A nanobody against an archaeal HEPN domain

The target is a HEPN domain-containing protein from Archaea, possibly a single domain of a longer chain. The binder is a nanobody of 125 residues, and both chains are numbered sequentially, without an antibody numbering scheme. All structures here are predicted, and every verdict on binding is computed from them rather than measured.

Target sequence: MKKEDHINAYNEHRDTLNWAINKGTSKSQRTIGIHASRAIIELFSAYLHEKSLISIGFQINHRWFKSDKVSERFPDFELKDLIIKKLIDLELLAENLIYGSPKKEDEIKNILKKFNEIERMLINIIKENER

Starting design: EVQLVESGGGLVQPGGSLRLSCAASGFTVDDYSMAWFRQAPGKEREGVSGIIVFVGSTYYADSVKGRFTISSDNAKNTVYLQMNSLRPEDTAVYYCARAEIGTLFTLDPDEYDYWGKGTLVTVSS

Predicted structure:
Amino acid sequence: MKKEDHINAYNEHRDTLNWAINKGTSKSQRTIGIHASRAIIELFSAYLHEKSLISIGFQINHRWFKSDKVSERFPDFELKDLIIKKLIDLELLAENLIYGSPKKEDEIKNILKKFNEIERMLINIIKENER
Amino acid sequence: EVQLVESGGGLVQPGGSLRLSCAASGFTVDDYSMAWFRQAPGKEREGVSGIIVFVGSTYYADSVKGRFTISSDNAKNTVYLQMNSLRPEDTAVYYCARAEIGTLFTLDPDEYDYWGKGTLVTVSS
């Protein structure tokens, strides 16, 4: 998939994420976990395509983001250690939403803030390449 | 200095249409999340629609889905709200607001750092 396809997929997940949050974060915890994880992976894939760091056929699996070993799957790129660390942190939090016990609204809101931090960072890096 | 200036409000009959504009200065709308809020007399300010301009991600309150469309024009540094099939319940002062990218999960006014002064929309026979 090329960059534009990944942005479209990100938008699909982001729309579902927004819907789930408006339904009530406590009532949609699993949906939030699933779509936050997938949205960020699509956005990260768009970034790697923008940098010409992956081929069209390369598919990123969110399950890879369990430990620092995931870094071995990617070439070097600017801010790699920071980006990979944030992706791992988000994936573990998303997994806890999906499979863990019910979380309080404030805890889910904090996970969403971490999602926004990564989202903002990736969007800004993609934008800098288009200048 | 960051400024947001709304325009396009007015009086319209039920079923009519209006297009609101939010001209931004002091920043580029493409770098932020932008939203429209509204406040009817005697009611709390409520979120209407939002957009993450760079990626094109949009959000709509249930009460306006299918009738309102948010969009942007980066060349004019402007965000729009196209309002169709207007109802008396849509009567309010409409505000444009800015937030850091990704602030669309809830249209929570506390997440928005800059606001316009508003434009009045009246839907009445």

The starting design sits against a helical face of the target. In the binder's CDR1, D30 and D31 form salt bridges with target K127. In CDR2, F54 lies against target I123, I126, K127 and E130, V55 meets I7, Y10 and I123 while its backbone hydrogen-bonds to N11, and Y59 rests on N18 and N22, hydrogen-bonding to the latter. In CDR3, E100 pairs with target R120, I101 covers R120 and I123, and the backbone of G102 bonds to N116. Binder F105 occupies a patch formed by target R14, I21, L112, F115 and N116.

Trial 1. The predicted effect of V55Y and F105E on binding, judged against the starting design, is a large reduction. No reliable pose emerges, so the new contacts are unknown. Both original side chains lie on largely nonpolar target surface. Glutamate would bring a charge close to target I21, L112 and F115, and tyrosine adds bulk and a hydroxyl near I7 and Y10. Either could be costly, and the starting design is kept.

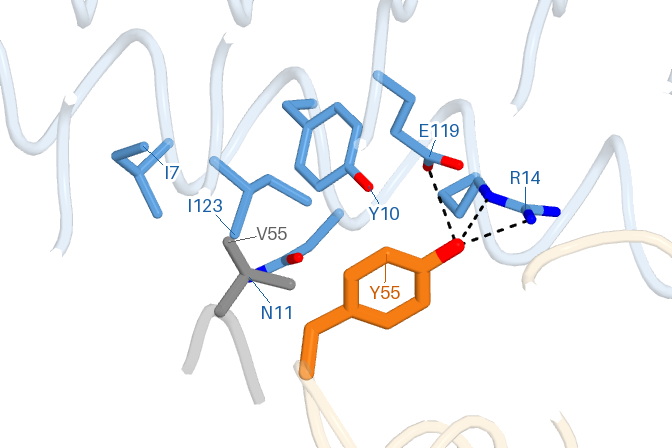
V55Y beside target I7, Y10, N11, R14, E119 and I123, with the old side chain gray, the new one orange and target residues blue. The close-ups each come from a single predicted structure, whose polar contacts are dashed; only those that persist from model to model count as bonds in the text.

Trial 2. With E100S and I101P, predicted binding weakens. The variant cannot be placed with confidence. Serine cannot reproduce the salt bridge from binder E100 to target R120, and proline restricts the backbone where I101 lay against target R120 and I123. Either may unsettle CDR3, and neither change is retained.

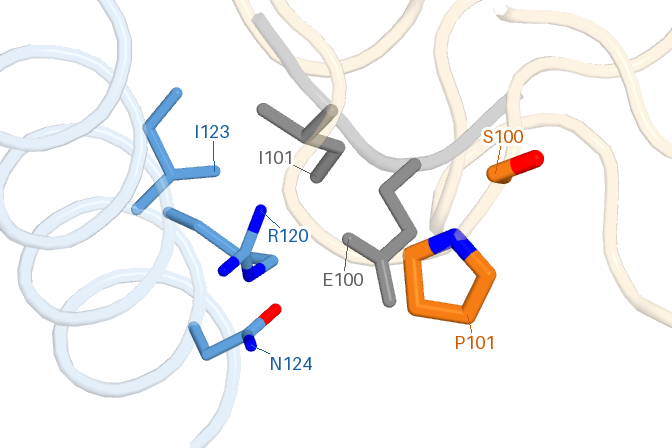
E100S and I101P near target R120, I123 and N124, with the variant laid onto the earlier design's pose.

Trial 3. Adding I52V and Y59K to the binder should make binding much weaker. Binder I52 only grazes target Y10, R14, E119 and I123, whereas Y59 lies on N18 and N22 and hydrogen-bonds to N22. Exchanging that ring for a flexible, charged chain is a plausible cause, though there is no dependable pose to confirm it. The starting design stands.

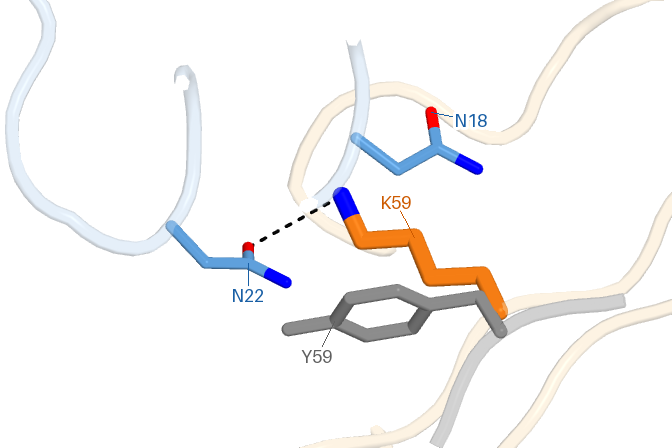
Y59K next to target N18 and N22.

Trial 4. Introduce T58N and I101W, and what you get is a decline in predicted binding. Binder T58 has only marginal contact with target D15 and N18, while I101 sits against R120 and I123. Tryptophan may be too bulky there, but the modelled complex is too uncertain to show it. Both changes are dropped.

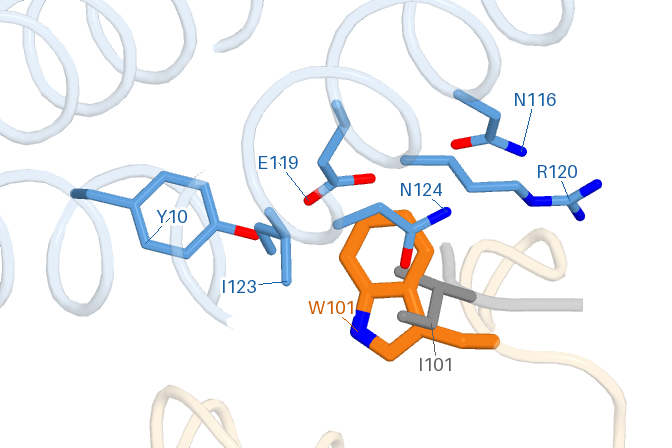
I101W among target Y10, N116, E119, R120, I123 and N124.

Trial 5. The computed effect of V55I and F105N on binding, judged against the best design so far, is a large improvement. Binder I55 keeps contact with target Y10 and I123, without valine's contact with I7 or its backbone bond to N11. Binder N105 leaves most of the phenylalanine's patch, touching target I21 and hydrogen-bonding to N22. The CDR3 backbone gains hydrogen bonds, from G102 to target R120 and from T103 and L104 to target R14, and the L104 side chain lies on L112 and N116. Binder D30 loses its salt bridge, and Y59 lets go of target N22. The inference is that CDR3 settles into a better arrangement, although neither change can be credited alone. Both are carried forward.

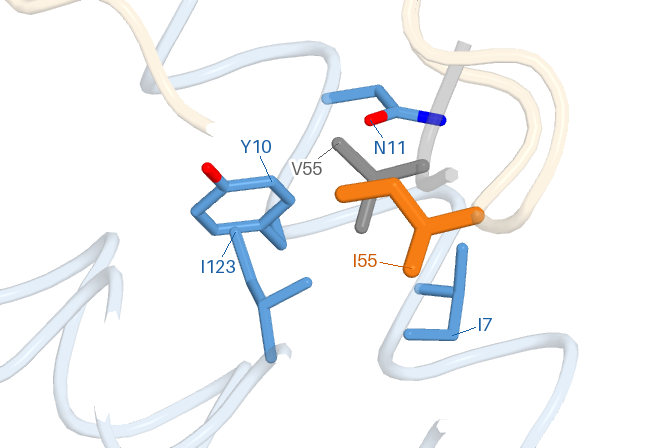
V55I beside target I7, Y10, N11 and I123.

Trial 6. With D31S and T58Q, modelled binding weakens sharply. The salt bridge from binder D31 to target K127 becomes a hydrogen bond from serine, while Q58 merely brushes target D15, as threonine did. The lost charge pairing is the visible difference and may account for the drop. The design from trial 5 is kept.

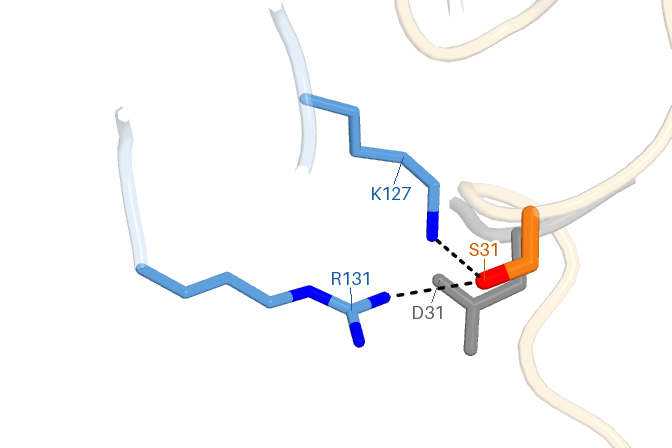
D31S near target K127 and R131.

Trial 7. Adding L104V and E111D is expected to make binding weaker. The shorter valine loses leucine's contact with target L112 and N116 and its backbone bond to R14, and binder D111 gives up a faint contact with target R120. Binder G102, T103 and N105 lose their hydrogen bonds as well. There are gains, with binder D30 pairing with target K127, the T58 backbone bonding to N18 and I101 lying on R120, but these apparently do not make up for a loosened CDR3. The pair is discarded.

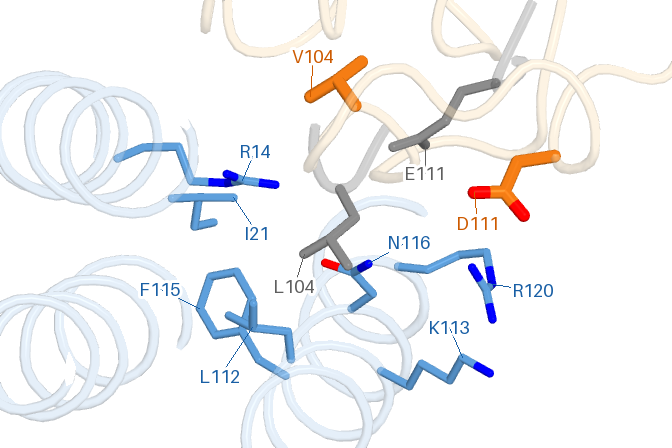
L104V and E111D with target R14, I21, L112, K113, F115, N116 and R120.

Trial 8. Introduce D30Q and L104F, and the prediction is a steep decline in binding. Binder D30 hardly reaches target K127, and Q30 has no stable contact. Binder F104 only skims target R14, N18, I21 and N116, without leucine's backbone bond or its hold on L112. Binder I55 also leaves target I123, and G102 loses its bond to R120. Together with trial 7, this suggests that leucine fits where smaller and larger side chains do not. The design from trial 5 remains in place.

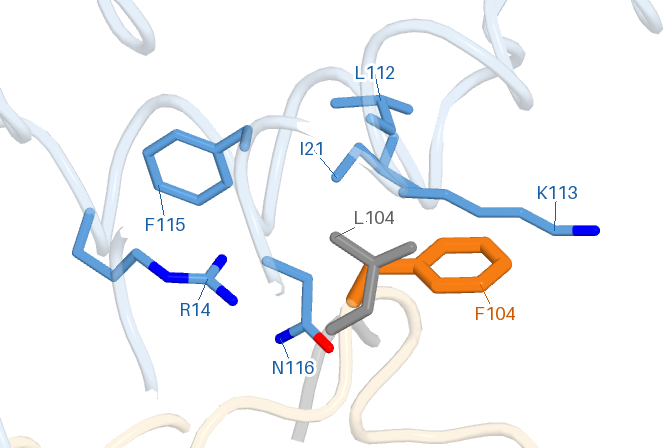
L104F among target R14, I21, L112, K113, F115 and N116.

Trial 9. The predicted effect of I55V and N105Q on binding, relative to the best design so far, is a large reduction. No credible pose is found. Valine offers less nonpolar surface to target Y10 and I123, and glutamine's extra methylene may carry its amide past the position that suits target N22. The two effects cannot be separated, and neither change is kept.

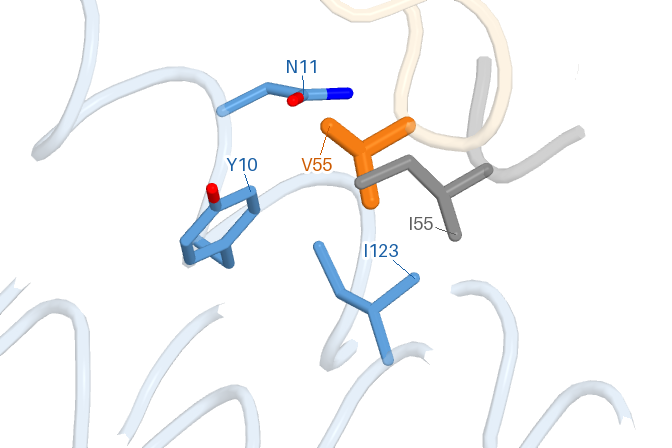
I55V beside target Y10, N11 and I123.

Trial 10. With T58A and L107V, binding is predicted to weaken. Locally little differs: binder A58 still grazes target D15, and V107 still rests on N22. Yet the backbone bonds from binder G102 to target R120, and from T103 and L104 to R14, disappear, while I101 gains contact with R120. The contacts at the changed positions do not explain this shift. Both changes are set aside.

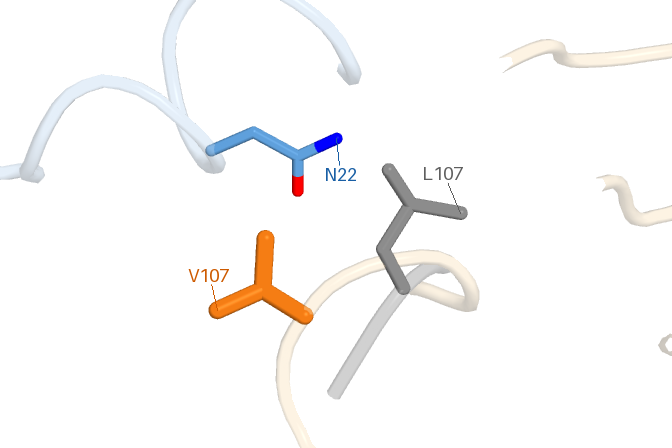
L107V at target N22, with the old binder laid onto the new pose.

Trial 11. Adding E100D and N105L should make binding far weaker. Binder D100 is as marginal at target R120 as E100 has become. Binder L105 occupies the patch once held by F105, comprising target R14, I21, L112, F115 and N116, and gives up the bond to N22. Binder Y59 returns to target N22 and D31 lies closer against K127, but L104 leaves L112, and G102 and T103 lose their backbone bonds. A nonpolar side chain at 105 thus seems to compete with L104 and restore the starting arrangement. The design from trial 5 stays.

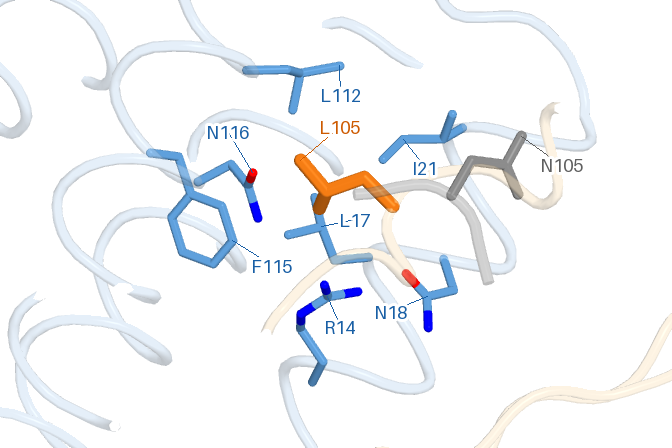
N105L among target R14, L17, N18, I21, L112, F115 and N116.

Trial 12. Introduce I55F and T103V, and what you get is an improvement in computed binding. Binder F55 keeps target Y10 and I123 and extends to I7, L43 and I126. Binder V103 preserves the bond to target R14, which is made by the backbone and needs no side-chain hydroxyl. Binder I101 gains contact with target K127 and loses a backbone bond to R120. Fuller coverage of the nonpolar patch is the likeliest benefit, though valine may contribute. The similar tyrosine in trial 1 came with F105E, so that result says little about rings at 55. Both changes are carried forward.

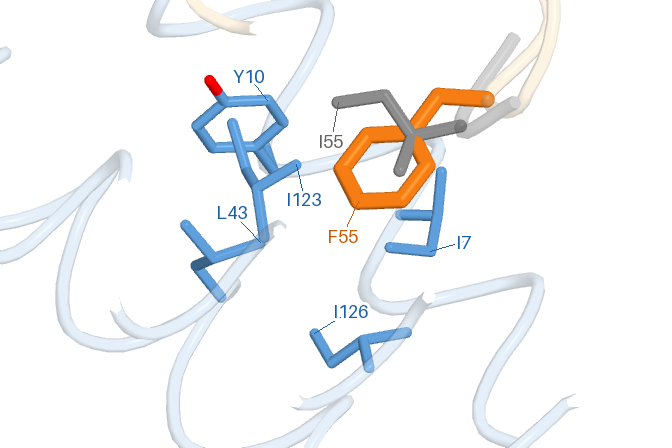
I55F against target I7, Y10, L43, I123 and I126.

Trial 13. The modelled effect of Y59L and L104W on binding, judged against the best design so far, is a large reduction. Before the change, binder Y59 lies on target D15 and N18 and hydrogen-bonds to the backbone of W19, and L104 fits against target I21, L112, F115 and N116. The variant has no trustworthy pose. Leucine at 59 cannot make the tyrosine's hydrogen bond, and tryptophan at 104 may crowd the patch. The design from trial 12 is kept.

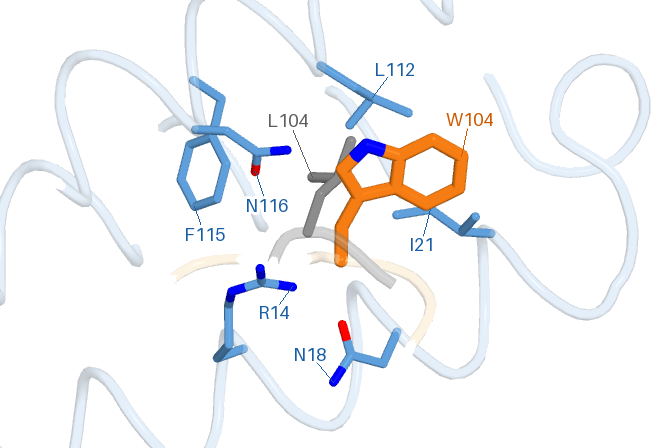
L104W among target R14, N18, I21, L112, F115 and N116.

Trial 14. With D31E and Y59K, predicted binding weakens greatly. The variant's placement is again uncertain. Glutamate keeps the charge with which binder D31 pairs with target K127, but lengthens its reach. Lysine at 59 might be expected to suit target D15, yet it removes the ring lying on D15 and N18. Every replacement of Y59 so far accompanies a large drop, which implicates the tyrosine without isolating it. Neither change is adopted.

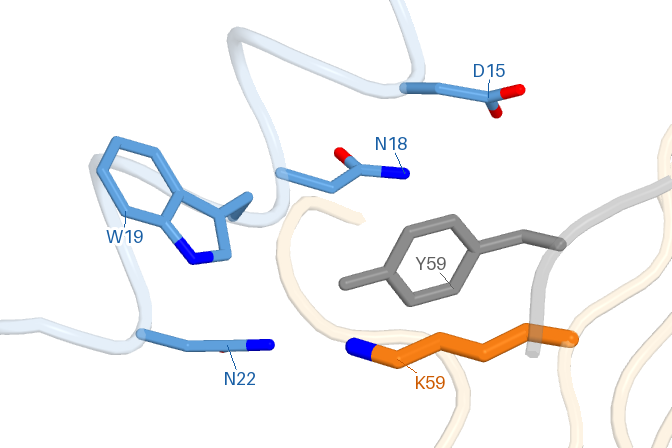
Y59K near target D15, N18, W19 and N22.

Trial 15. Adding D30Q and T106F should make binding tighter. Binder T106 scarcely reaches target N18, whereas F106 lies against it and hydrogen-bonds to it through the backbone. Binder Q30 has no lasting contact, and I101 loses its contact with target K127. The new hold on N18 is the probable gain. Since D30Q also appears in trial 8, the drop there more likely reflects L104F. Both D30Q and T106F are carried forward.

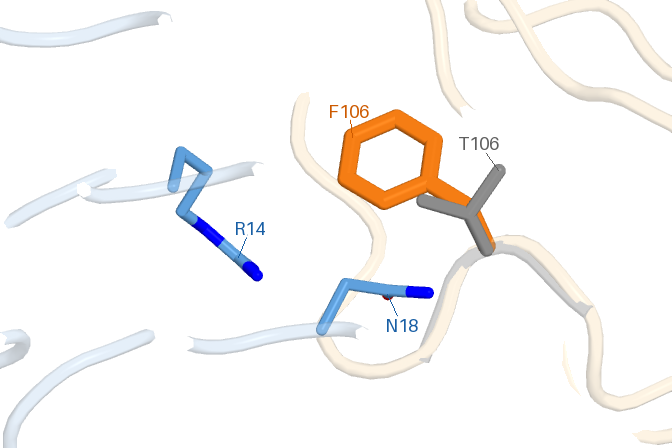
T106F beside target R14 and N18.

Trial 16. Introduce V103D and N105S, and the expected result is a severe decline in binding. No convincing pose is obtained. Aspartate puts a charge beside the backbone bond from binder position 103 to target R14, and serine may be too short to replace N105 at target I21 and N22. These explanations remain conjecture, and both changes are dropped.

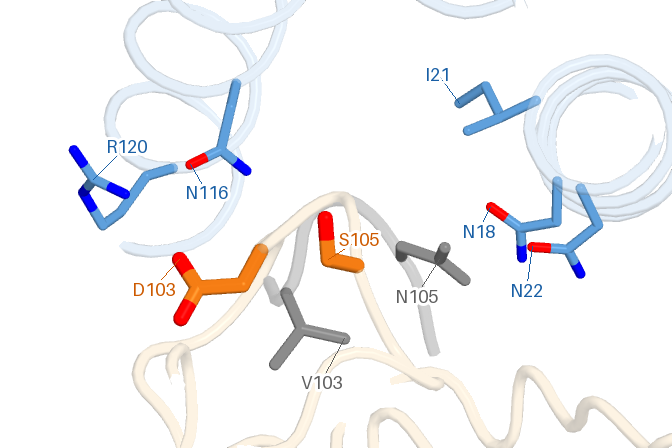
V103D and N105S with target N18, I21, N22, N116 and R120.

The best design overall comes from trial 15 and differs from the start by D30Q, V55F, T103V, F105N and T106F. It is predicted to bind far better than the starting design, and its interface is modelled with confidence.

Final design: EVQLVESGGGLVQPGGSLRLSCAASGFTVQDYSMAWFRQAPGKEREGVSGIIVFFGSTYYADSVKGRFTISSDNAKNTVYLQMNSLRPEDTAVYYCARAEIGVLNFLDPDEYDYWGKGTLVTVSS

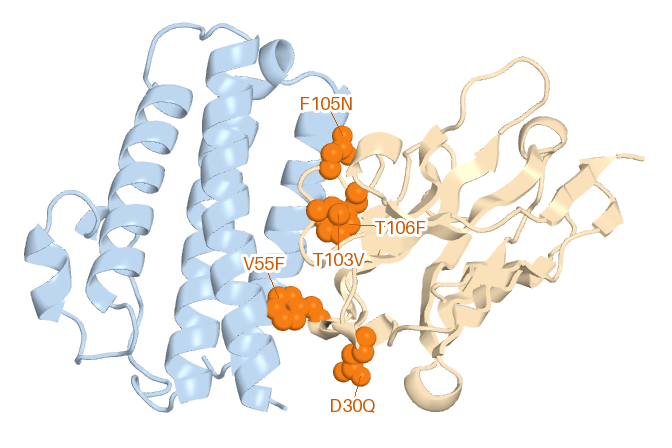
The whole final complex, with the target pale blue, the binder pale orange and the side chains that differ from the start as orange spheres.

On this target, the predictions favor filling two largely nonpolar patches and securing the CDR3 backbone with hydrogen bonds. The patch of target I7, Y10, L43, I123 and I126 suits phenylalanine at binder position 55, with binder I101 on I123 and F54 on neighboring K127 and E130. The patch of target I21, L112, F115 and N116 suits leucine at 104. The backbone of binder G102 bonds to target N116 and R120, and that of V103 and L104 to R14. Farther along, the predictions favor asparagine at 105 for target N22, phenylalanine at 106 for N18, and leucine at 107, also on N22.

Around this core, they favor keeping binder Y59 on target R14, D15 and N18, and an aspartate at 31, which pairs with target R131 in the final model. Binder S57 bonds to target N11, and framework K65 pairs with D15, though neither is varied. The changes to avoid, bearing in mind that each is tested with a partner, are a smaller or bulkier side chain at 104, a nonpolar, charged or differently sized one at 105, aspartate at 103, proline or tryptophan at 101, and loss of Y59 or D31. Added side-chain contact appears to be a poor trade whenever it costs CDR3 its backbone hydrogen bonds to target R14.